# Design review: an antibody Fv against sporulation protein YqfC

## The starting design

The starting design is an antibody Fv that sits across strands and adjoining loops of the sporulation protein YqfC, using both of its chains. All structures and changes in binding described here come from computation, not experiment.

Target: MKMIDKIKNYIYDPKMSVHIYKNKVNIVNYVEIEHFDSNKVIVSTDDGNITVEGKNLVVSKLLGNEILISGDIKQIELR

Starting Fv: VH: EVQLVESGGNLVQPGGSLRLSCEVSGFNVRQNAMSWVRQAPGQGLEWLSIILSDAIKDYAESVKDRFTISRPDSKNTLYLQMNSLRAEDTGTYFCARMTVGRRSGKDVWGQGTTVTVSS VL: DIQMTQSPSSLSASVGDRVTITCQASQDVQIFVNWYQQKPGKAPKLLIYGADNLLTGVSSKFSGSGSGTHFTLTISSLQPEDIATYYCQQYLEFPWSFGGGTKVEIK

Co-folded model of the target and the binder:
């Protein structure tokens, strides 16, 4: 049991999730920020790219495991 | 080719001010999170500040309220305004695009500019 | 704030030795640790990102491991060109922070 618990604690297993609100998109366990400007933010994940389009977009929170995009969001595309 | 070139390092008296510049080529400074990092003589690296967007900036506690990071719209240049300088601010100042997330080969550093704060 | 405690602060080893440097985070930083190499008078150079990802163009003698709060950088066979100071750095959350550094020398 202790050995199994040590193995589980050793293994990193990220699960990507996207949480969409009217003025915000929160992406958990992203891979990389491919592009960001006030009209478009492109974030890569293990399951493809997420493109957020709109106006006055900012990256309002950036953690190693999480990104929050805020602004006037018009379209979100998952590819 | 991606290049970061810092300038503006100088000798300054305690209580003085200095503005450092980082000229960026090969990418748009406004499309990337940019940082300042310093290193006192013979000492380790100290992260100082990051700018994510014009509205979102963060600072190490040691420089908060004295230093301001900025990037004016008309230039591809990162700035660090340093006010109320102290002897412990002496060191080499690097601008950098540092890794975020889980996959990045985009980490790039300038060679630094030297600031000396002494009487 | 997250402290990174790096050990040893310095070490001296023979050419060909396997060298291990450790870094302890004061809080869980998941995998979000970088390893940098810095030679005297030069800017830091990224070797390893995300705990164990070797940067393209960096020698495979370098490897990283760890997650959570305990991280290691290993140099499989120390050579004169590896004389440098090595830093870990967490980037889970701001303020980002570096370890105190490990100065590596050859006997």
């Amino acid at each position: 049991m202790k050995m199994i618990d040590k193995i589980k604690n050793y293994i990193y297993d990220p699960k990507m999730s996207v949480h969409i609100y009217k003025n915000k998109v929160n992406i958990v366990n992203y891979v990389e920020i491919e592009h960001f400007d006030s009209n478009k933010v492109i974030v890569s994940t293990d399951d493809g790219n997420i493109t957020v389009e709109g106006k006055n977009l900012v990256v309002s929170k950036l953690l190693g495991n999480e990104i929050l995009i805020s602004g006037d969001i018009k379209q979100i595309e998952l590819r | 080719e991606v290049q970061l070139v810092e300038s503006g390092g100088n000798l300054v008296q305690p209580g003085g001010s200095l503005r450092l510049s980082c000229e960026v080529s090969g990418f748009n400074v406004r499309q990337n999170a940019m940082s300042w990092v310093r290193q006192a003589p013979g000492q380790g690296l100290e992260w100082l500040s990051i700018i994510l967007s014009d509205a979102i900036k963060d600072y190490a506690e040691s420089v908060k309220d004295r230093f301001t990071i900025s990037r004016p719209d008309s230039k591809n240049t990162l700035y660090l305004q340093m006010n109320s300088l102290r002897a412990e601010d002496t060191g080499t100042y690097f601008c950098a695009r540092m890794t975020v997330g889980r996959r990045s080969g985009k980490d790039v550093w300038g060679q630094g500019t030297t600031v000396t704060v002494s009487s | 704030d997250i402290q990174m405690t790096q050990s040893p602060s310095s070490l001296s080893a023979s050419v060909g030795d396997r060298v291990t440097i450790t870094c302890q985070a004061s809080q869980d930083v998941q995998i979000f640790v970088n390893w940098y190499q810095q030679k005297p008078g030069k800017a830091p150079k990224l070797l390893i990102y995300g705990a164990d990802n070797l940067l393209t163009g960096v020698s495979s003698k370098f490897s990283g491991s760890g997650s959570g709060t305990h991280f290691t950088l290993t140099i499989s066979s120390l050579q004169p060109e590896d004389i440098a100071t090595y830093y870990c750095q967490q980037y889970l959350e701001f303020p980002w922070s570096f370890g105190g550094g490990t100065k590596v020398e050859i006997k």

Binder residues carry H: for heavy or L: for light and are numbered sequentially along each chain. Target residues have no prefix.

CDR-H3 supplies most of the polar contacts. H:R102 and H:R103 hydrogen-bond backbone to backbone with V31, H:R102 forms a salt bridge with D46, and H:R103 and H:K106 pair with E32. H:L52, H:V100 and L:F94 gather around L62, while H:S53 meets V58 and H:I56 meets S60. The light chain covers the G64–N65 loop, with backbone hydrogen bonds from L:Y91 and L:L92 to G64.

Each step modifies the current lead and is compared with it.

## The rim and the L62 patch

Step 1. In the presence of H:R30S and L:E93Q, predicted binding appears greatly diminished. The original residues only graze F36 and L63, respectively, and the variant cannot be placed reliably. Such light contacts do not explain the loss, and the starting design remains the lead.

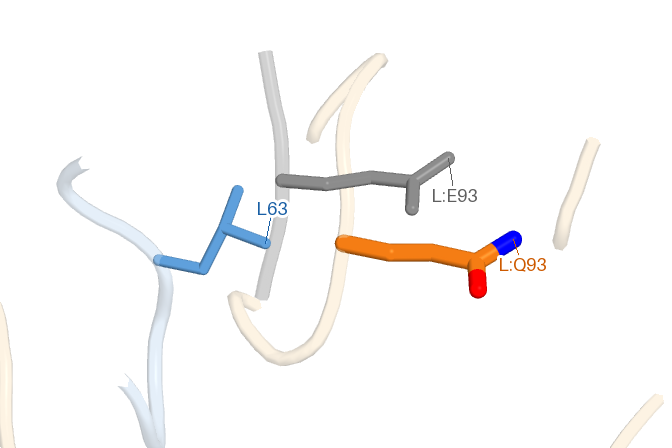
L:E93Q beside L63, with the old side chain gray, the new one orange and target residues blue. Each close-up shows one of several predicted models, with close polar atoms joined by dashes; the text goes by what most predictions agree on, which may be fewer bonds.

Step 2. The predicted call on H:G101D with L:F94H is sharply reduced binding. H:G101 lies close to Y30, V31 and G64, where a charged side chain may not fit, and histidine puts a polar ring in place of the phenylalanine against L62. No dependable pose emerges, and either substitution could be responsible.

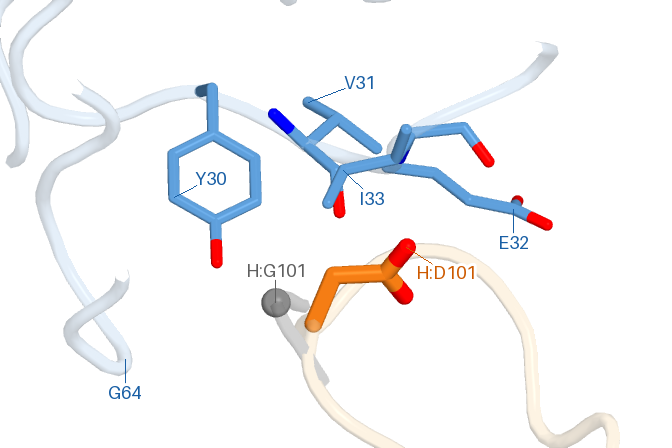
H:G101D overlaid on the earlier pose, near Y30, V31, E32, I33 and G64.

Step 3. H:Q31K with L:F94N versus the current lead: the predicted advantage goes to the lead. H:Q31 brushes H35, F36 and D37, and lysine keeps only the first two. Asparagine at L:94 gives up the L62 contact. Together with step 2, this suggests that L62 is poorly served by a polar neighbor.

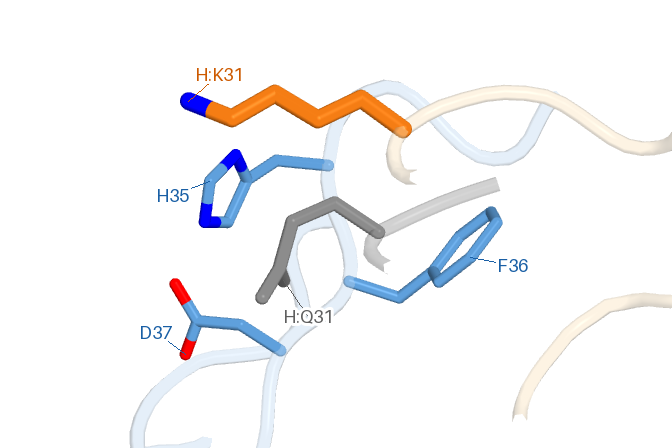
H:Q31K beside H35, F36 and D37.

Step 4. H:L52F with L:I31V is expected to weaken binding severely. H:L52 nestles against V59 and L62, and L:I31 against Y12. The variant's placement is uncertain, but as both substitutions stay hydrophobic, shape is a likelier problem than polarity.

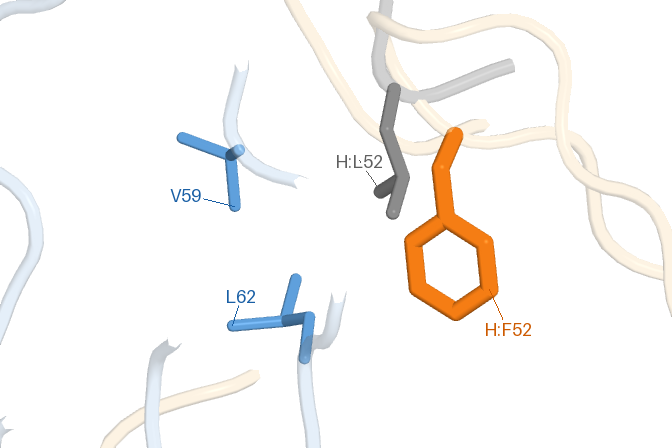
H:L52F beside V59 and L62.

## CDR-H3 and the surrounding loops

Step 5. Set against the current lead, the H:R102T, L:L92D variant is predicted to bind far more weakly. Besides pairing with D46, H:R102 lies along V31 and hydrogen-bonds to the backbone of N29 and Y30. Threonine has neither its reach nor its charge, and aspartate brings a charge to where L:L92 rests on N65. The model finds no trustworthy arrangement.

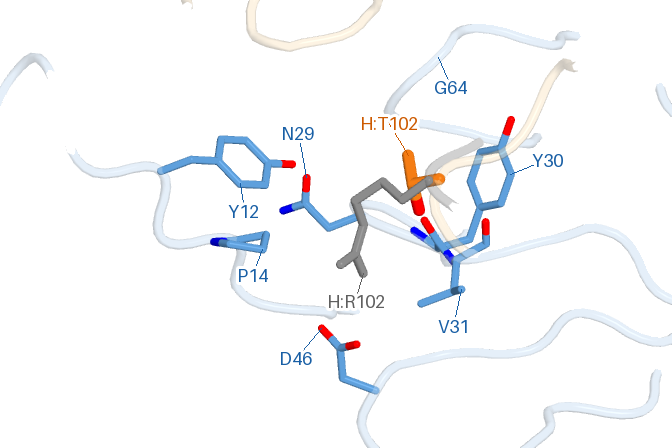
H:R102T overlaid on the earlier pose, with nearby residues including N29, Y30, V31 and D46.

Step 6. With H:L52M and H:R102I, the modelled complex seems much more loosely bound. Isoleucine could cover V31 but cannot form a salt bridge with D46, and methionine offers V59 and L62 a more flexible partner than leucine. The pose is again unresolved.

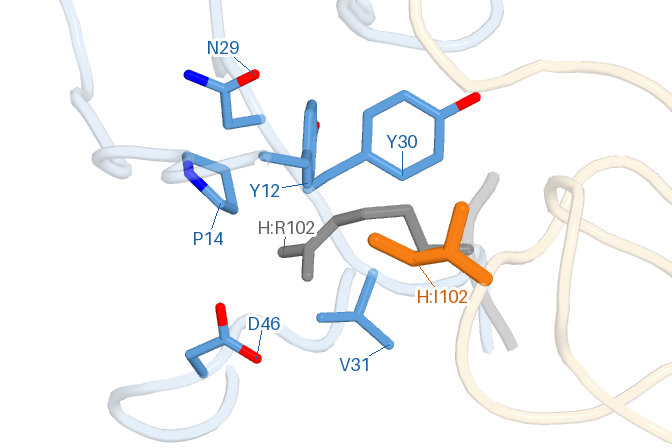
H:R102I overlaid on the earlier pose, with nearby residues including N29, Y30, V31 and D46.

Step 7. In the presence of H:S104G and L:L92I, computed binding appears heavily diminished. H:S104 only skims E32, but glycine may loosen the loop. Isoleucine branches next to the backbone that bonds to G64 and might disturb it. Without a credible pose, both ideas remain guesses.

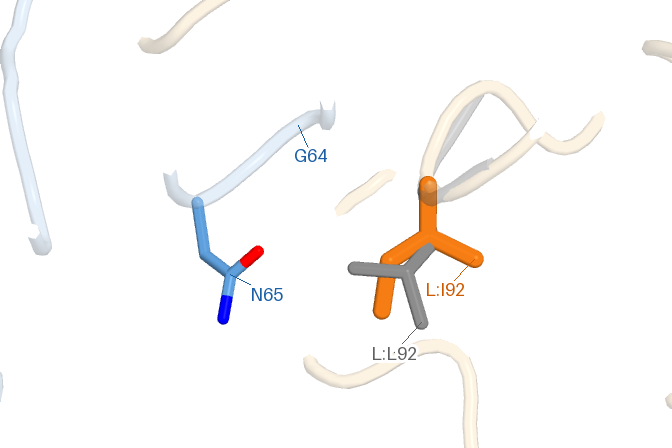
L:L92I overlaid on the earlier pose, beside G64 and N65.

Step 8. For H:R30M with H:R102Y, the prediction is a steep reduction in binding. The pair removes positive charges near F36 and opposite D46, and leaves no well-defined complex. Tyrosine is large and can hydrogen-bond, but it cannot replace the salt bridge.

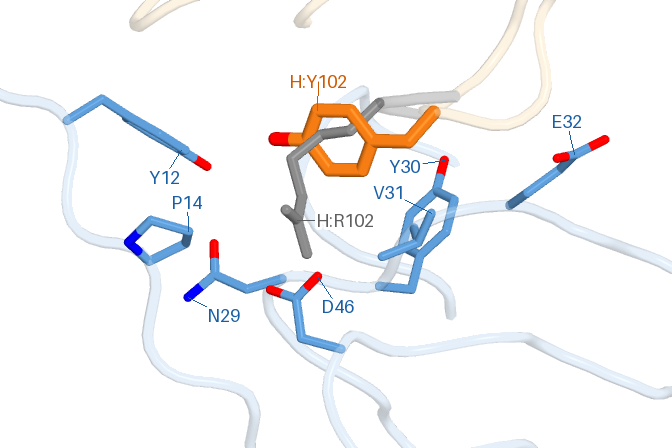
H:R102Y overlaid on the earlier pose, with nearby residues including Y30, V31, E32 and D46.

Step 9. Between H:Q31T with H:R102V and the current lead, the lead has a wide predicted advantage. Threonine shortens a residue at the edge of H35–D37, and valine leaves D46 without its arginine. The variant has no convincing pose. Loss of H:R102 is a recurring suspect, though it is never tested alone.

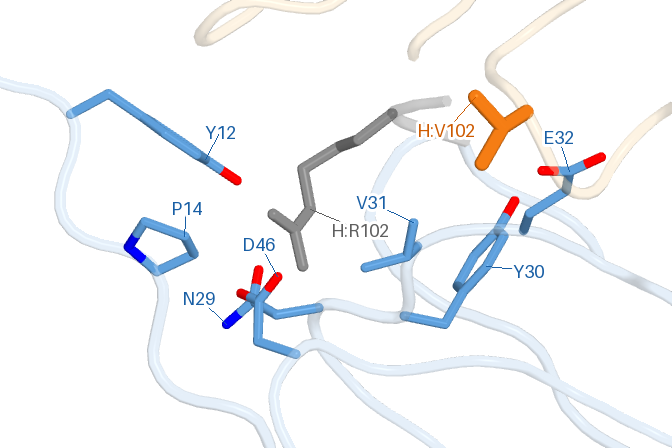
H:R102V overlaid on the earlier pose, with nearby residues including Y30, V31, E32 and D46.

Step 10. H:I56V with H:V100I is expected to weaken binding greatly. One substitution trims a carbon from the contact with S60, and the other adds one against L62. The fit may be tight here, but the variant cannot be positioned with confidence and the contacts give no clear cause. None of the substitutions so far is carried forward.

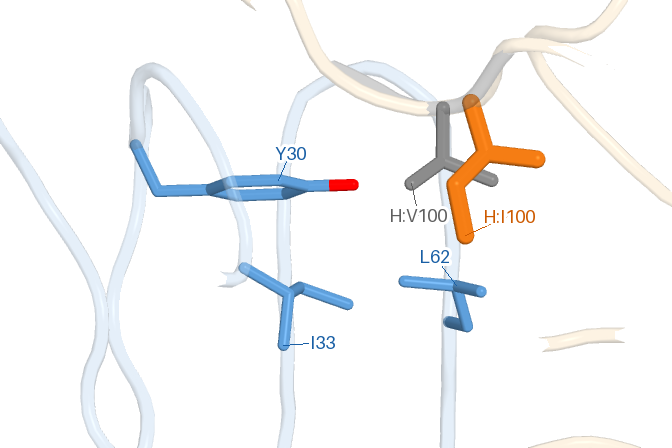
H:V100I overlaid on the earlier pose, near Y30, I33 and L62.

## The G64 loop and the V31 strand

Step 11. Compared with the current lead, the L:L92Y, L:E93Q variant is predicted to bind more tightly. L:Y92 keeps the backbone bond to G64 and leans on L63, where leucine leaned on N65. L:Q93 also settles against L63, which glutamate only grazed. An aromatic ring and an uncharged neighbor plausibly suit this leucine, although L:E93Q also appears in step 1 and cannot be credited alone.

The pose shifts: H:I56 moves from S60 to F36 and L:Q30 hydrogen-bonds to N65, while H:L52 leaves L62 and H:R102 loses its bond to Y30. This variant becomes the lead.

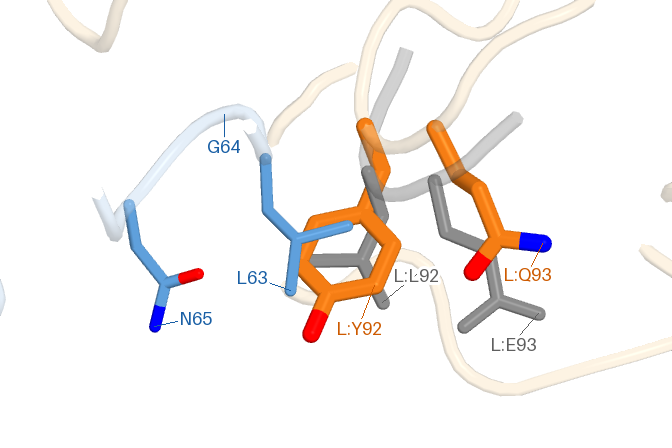
L:L92Y and L:E93Q beside L63, G64 and N65.

Step 12. With H:R103I and L:F32L, the predicted complex seems far more loosely bound. In the lead, H:R103 bonds to the V31 backbone and lies along V31 and E32, while L:F32 covers G64 and N65. The variant, whose pose is indeterminate, gives up both a positive charge beside an acid and a flat ring over the loop. It is set aside.

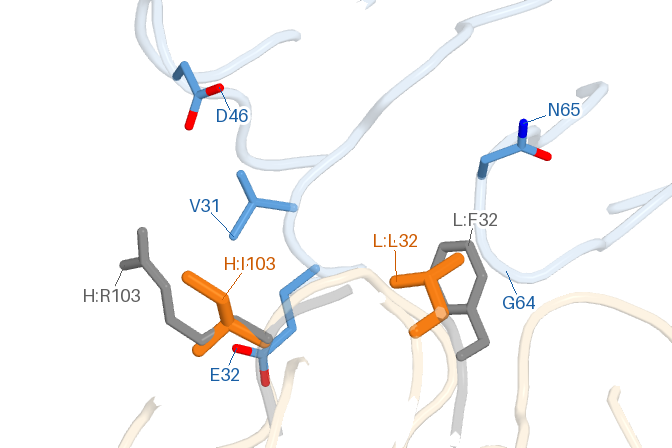
H:R103I and L:F32L, with V31, E32, D46, G64 and N65.

Step 13. In the presence of H:R102H and H:R103V, modelled binding appears drastically diminished. Both arginines run along V31, near D46 and E32, and the shorter, largely uncharged replacements yield no reliable complex. This acidic surface probably prefers long, basic side chains. The lead stands.

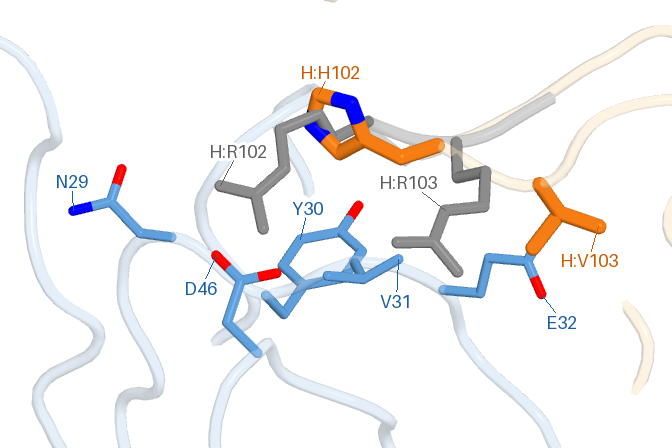
H:R102H and H:R103V overlaid on the earlier pose, near N29, Y30, V31, E32 and D46.

## CDR-H1 and the face around I33 and F36

Step 14. The predicted call on H:A33F with L:F94L is enhanced binding. H:A33 has no lasting contact, whereas phenylalanine reaches I33, F36, V59 and L62, an entirely hydrophobic group. L:L94 stays nonpolar but only brushes L62. The new ring is the likelier source of the gain, though the substitutions are not separated.

The pose shifts again. H:Q31 meets D37, H:L52 returns to L62 and H:S53 rests on V58, while H:I56 leaves F36 and V59 and H:R103 loses its backbone bond to V31. Both substitutions enter the lead.

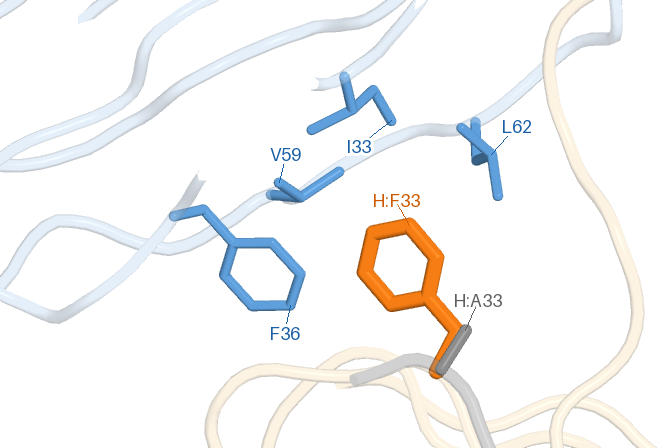
H:A33F among I33, F36, V59 and L62, with the old binder overlaid on the new pose.

Step 15. H:F33Y with L:W96F versus the current lead: a large predicted advantage to the lead. Tyrosine stays against I33 and hydrogen-bonds to its backbone, but loses F36, V59 and L62. L:F96 drops the tryptophan's faint contact with L62. In the shifted pose, H:R103 pairs with E32, yet H:Q31, H:L52 and H:S53 lose the contacts gained in step 14. The hydroxyl may draw the ring away from the hydrophobic group.

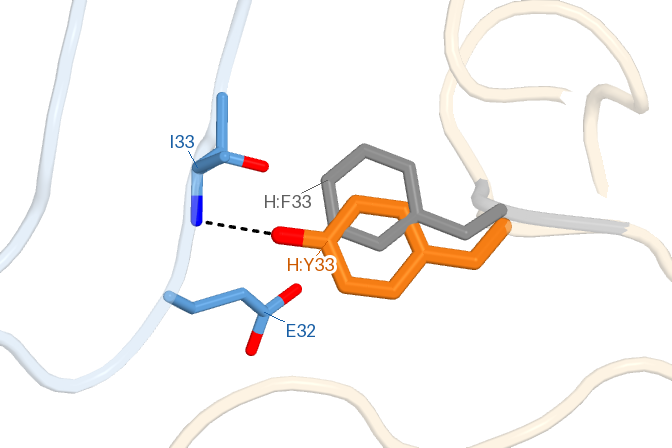
H:F33Y beside E32 and I33, with the old binder overlaid on the new pose.

Step 16. H:F33Y with H:R102V is expected to weaken binding considerably. This time tyrosine hydrogen-bonds to E32 and sits against E32 and I33, again abandoning F36, V59 and L62. H:V102 touches N29 and V31 and bonds to the Y30 backbone, but the D46 salt bridge is gone, as is the one from H:K106 to E32. New contacts from H:Q31 to H35 and H:V100 to Y30 evidently do not compensate. The lead keeps H:F33 and H:R102.

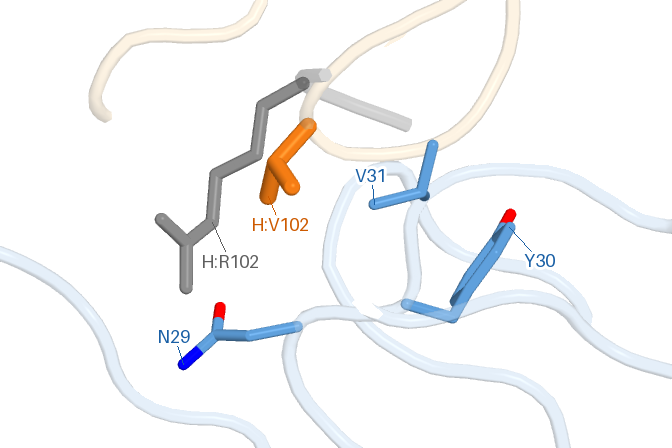
H:R102V beside N29, Y30 and V31, with the old binder overlaid on the new pose.

Step 17. Against the current lead, the H:Q31N, H:M98L variant is predicted to bind more tightly. The shorter asparagine trades a firm contact with D37 for glancing ones with H35, F36 and D37, and neither residue at H:98 touches the target consistently. These contacts do not explain the gain, which might come from how the loops are supported. Both substitutions are kept.

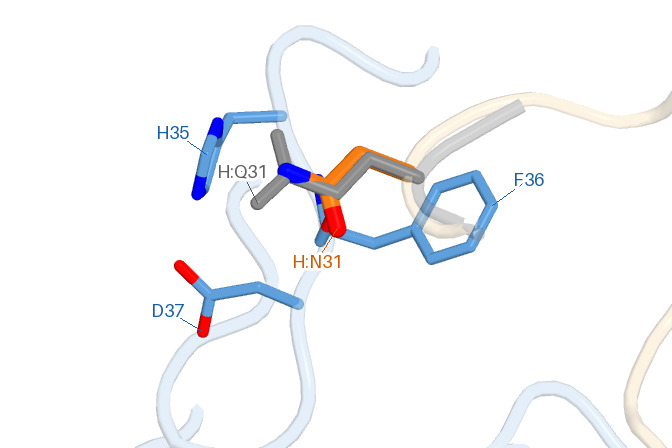
H:Q31N beside H35, F36 and D37.

## What YqfC wants from a binder

The best design overall is the step 17 variant, carrying H:Q31N, H:A33F, H:M98L, L:L92Y, L:E93Q and L:F94L. It is predicted to bind far better than the start, and its interface is modelled with confidence.

Final Fv: VH: EVQLVESGGNLVQPGGSLRLSCEVSGFNVRNNFMSWVRQAPGQGLEWLSIILSDAIKDYAESVKDRFTISRPDSKNTLYLQMNSLRAEDTGTYFCARLTVGRRSGKDVWGQGTTVTVSS VL: DIQMTQSPSSLSASVGDRVTITCQASQDVQIFVNWYQQKPGKAPKLLIYGADNLLTGVSSKFSGSGSGTHFTLTISSLQPEDIATYYCQQYYQLPWSFGGGTKVEIK

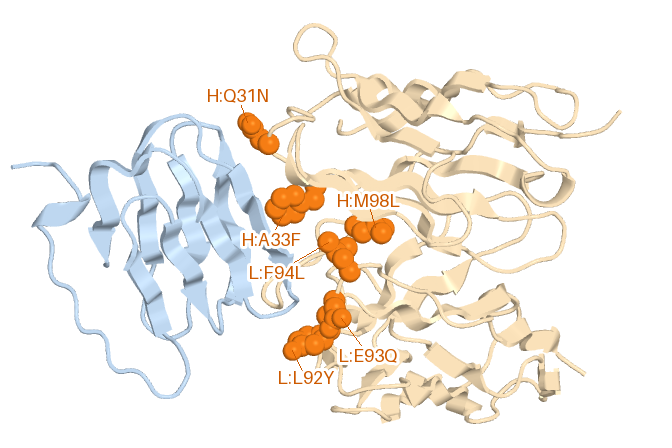
The final complex, with the target pale blue, the binder pale orange and the side chains that differ from the start as orange spheres.

Every step changes a pair of residues, so preferences at single positions are inferences. The predictions favor a phenylalanine at H:33 against I33, F36, V59 and L62, with H:L52 and H:V100 also covering L62, and H:S53 and H:I56 on V58 and S60.

Along the acidic side, they favor a long-reaching, basic CDR-H3. In the final model, H:R102 bonds to the V31 backbone and pairs with D46. H:R103 lies along V31 and E32, pairs with E34 and hydrogen-bonds to S44. H:S104 and H:K106 engage E32 through a hydrogen bond and a salt bridge, respectively.

At L63–N65, they favor L:F32 over the loop, L:Y92 with its backbone bond to G64, and a neutral L:Q93 against L63.

The predictions argue against replacing either H:R102 or H:R103, adding a hydroxyl at H:33, or making L:94 polar. Even conservative swaps around L62 and G64 call for caution, since several appear in variants with large predicted losses.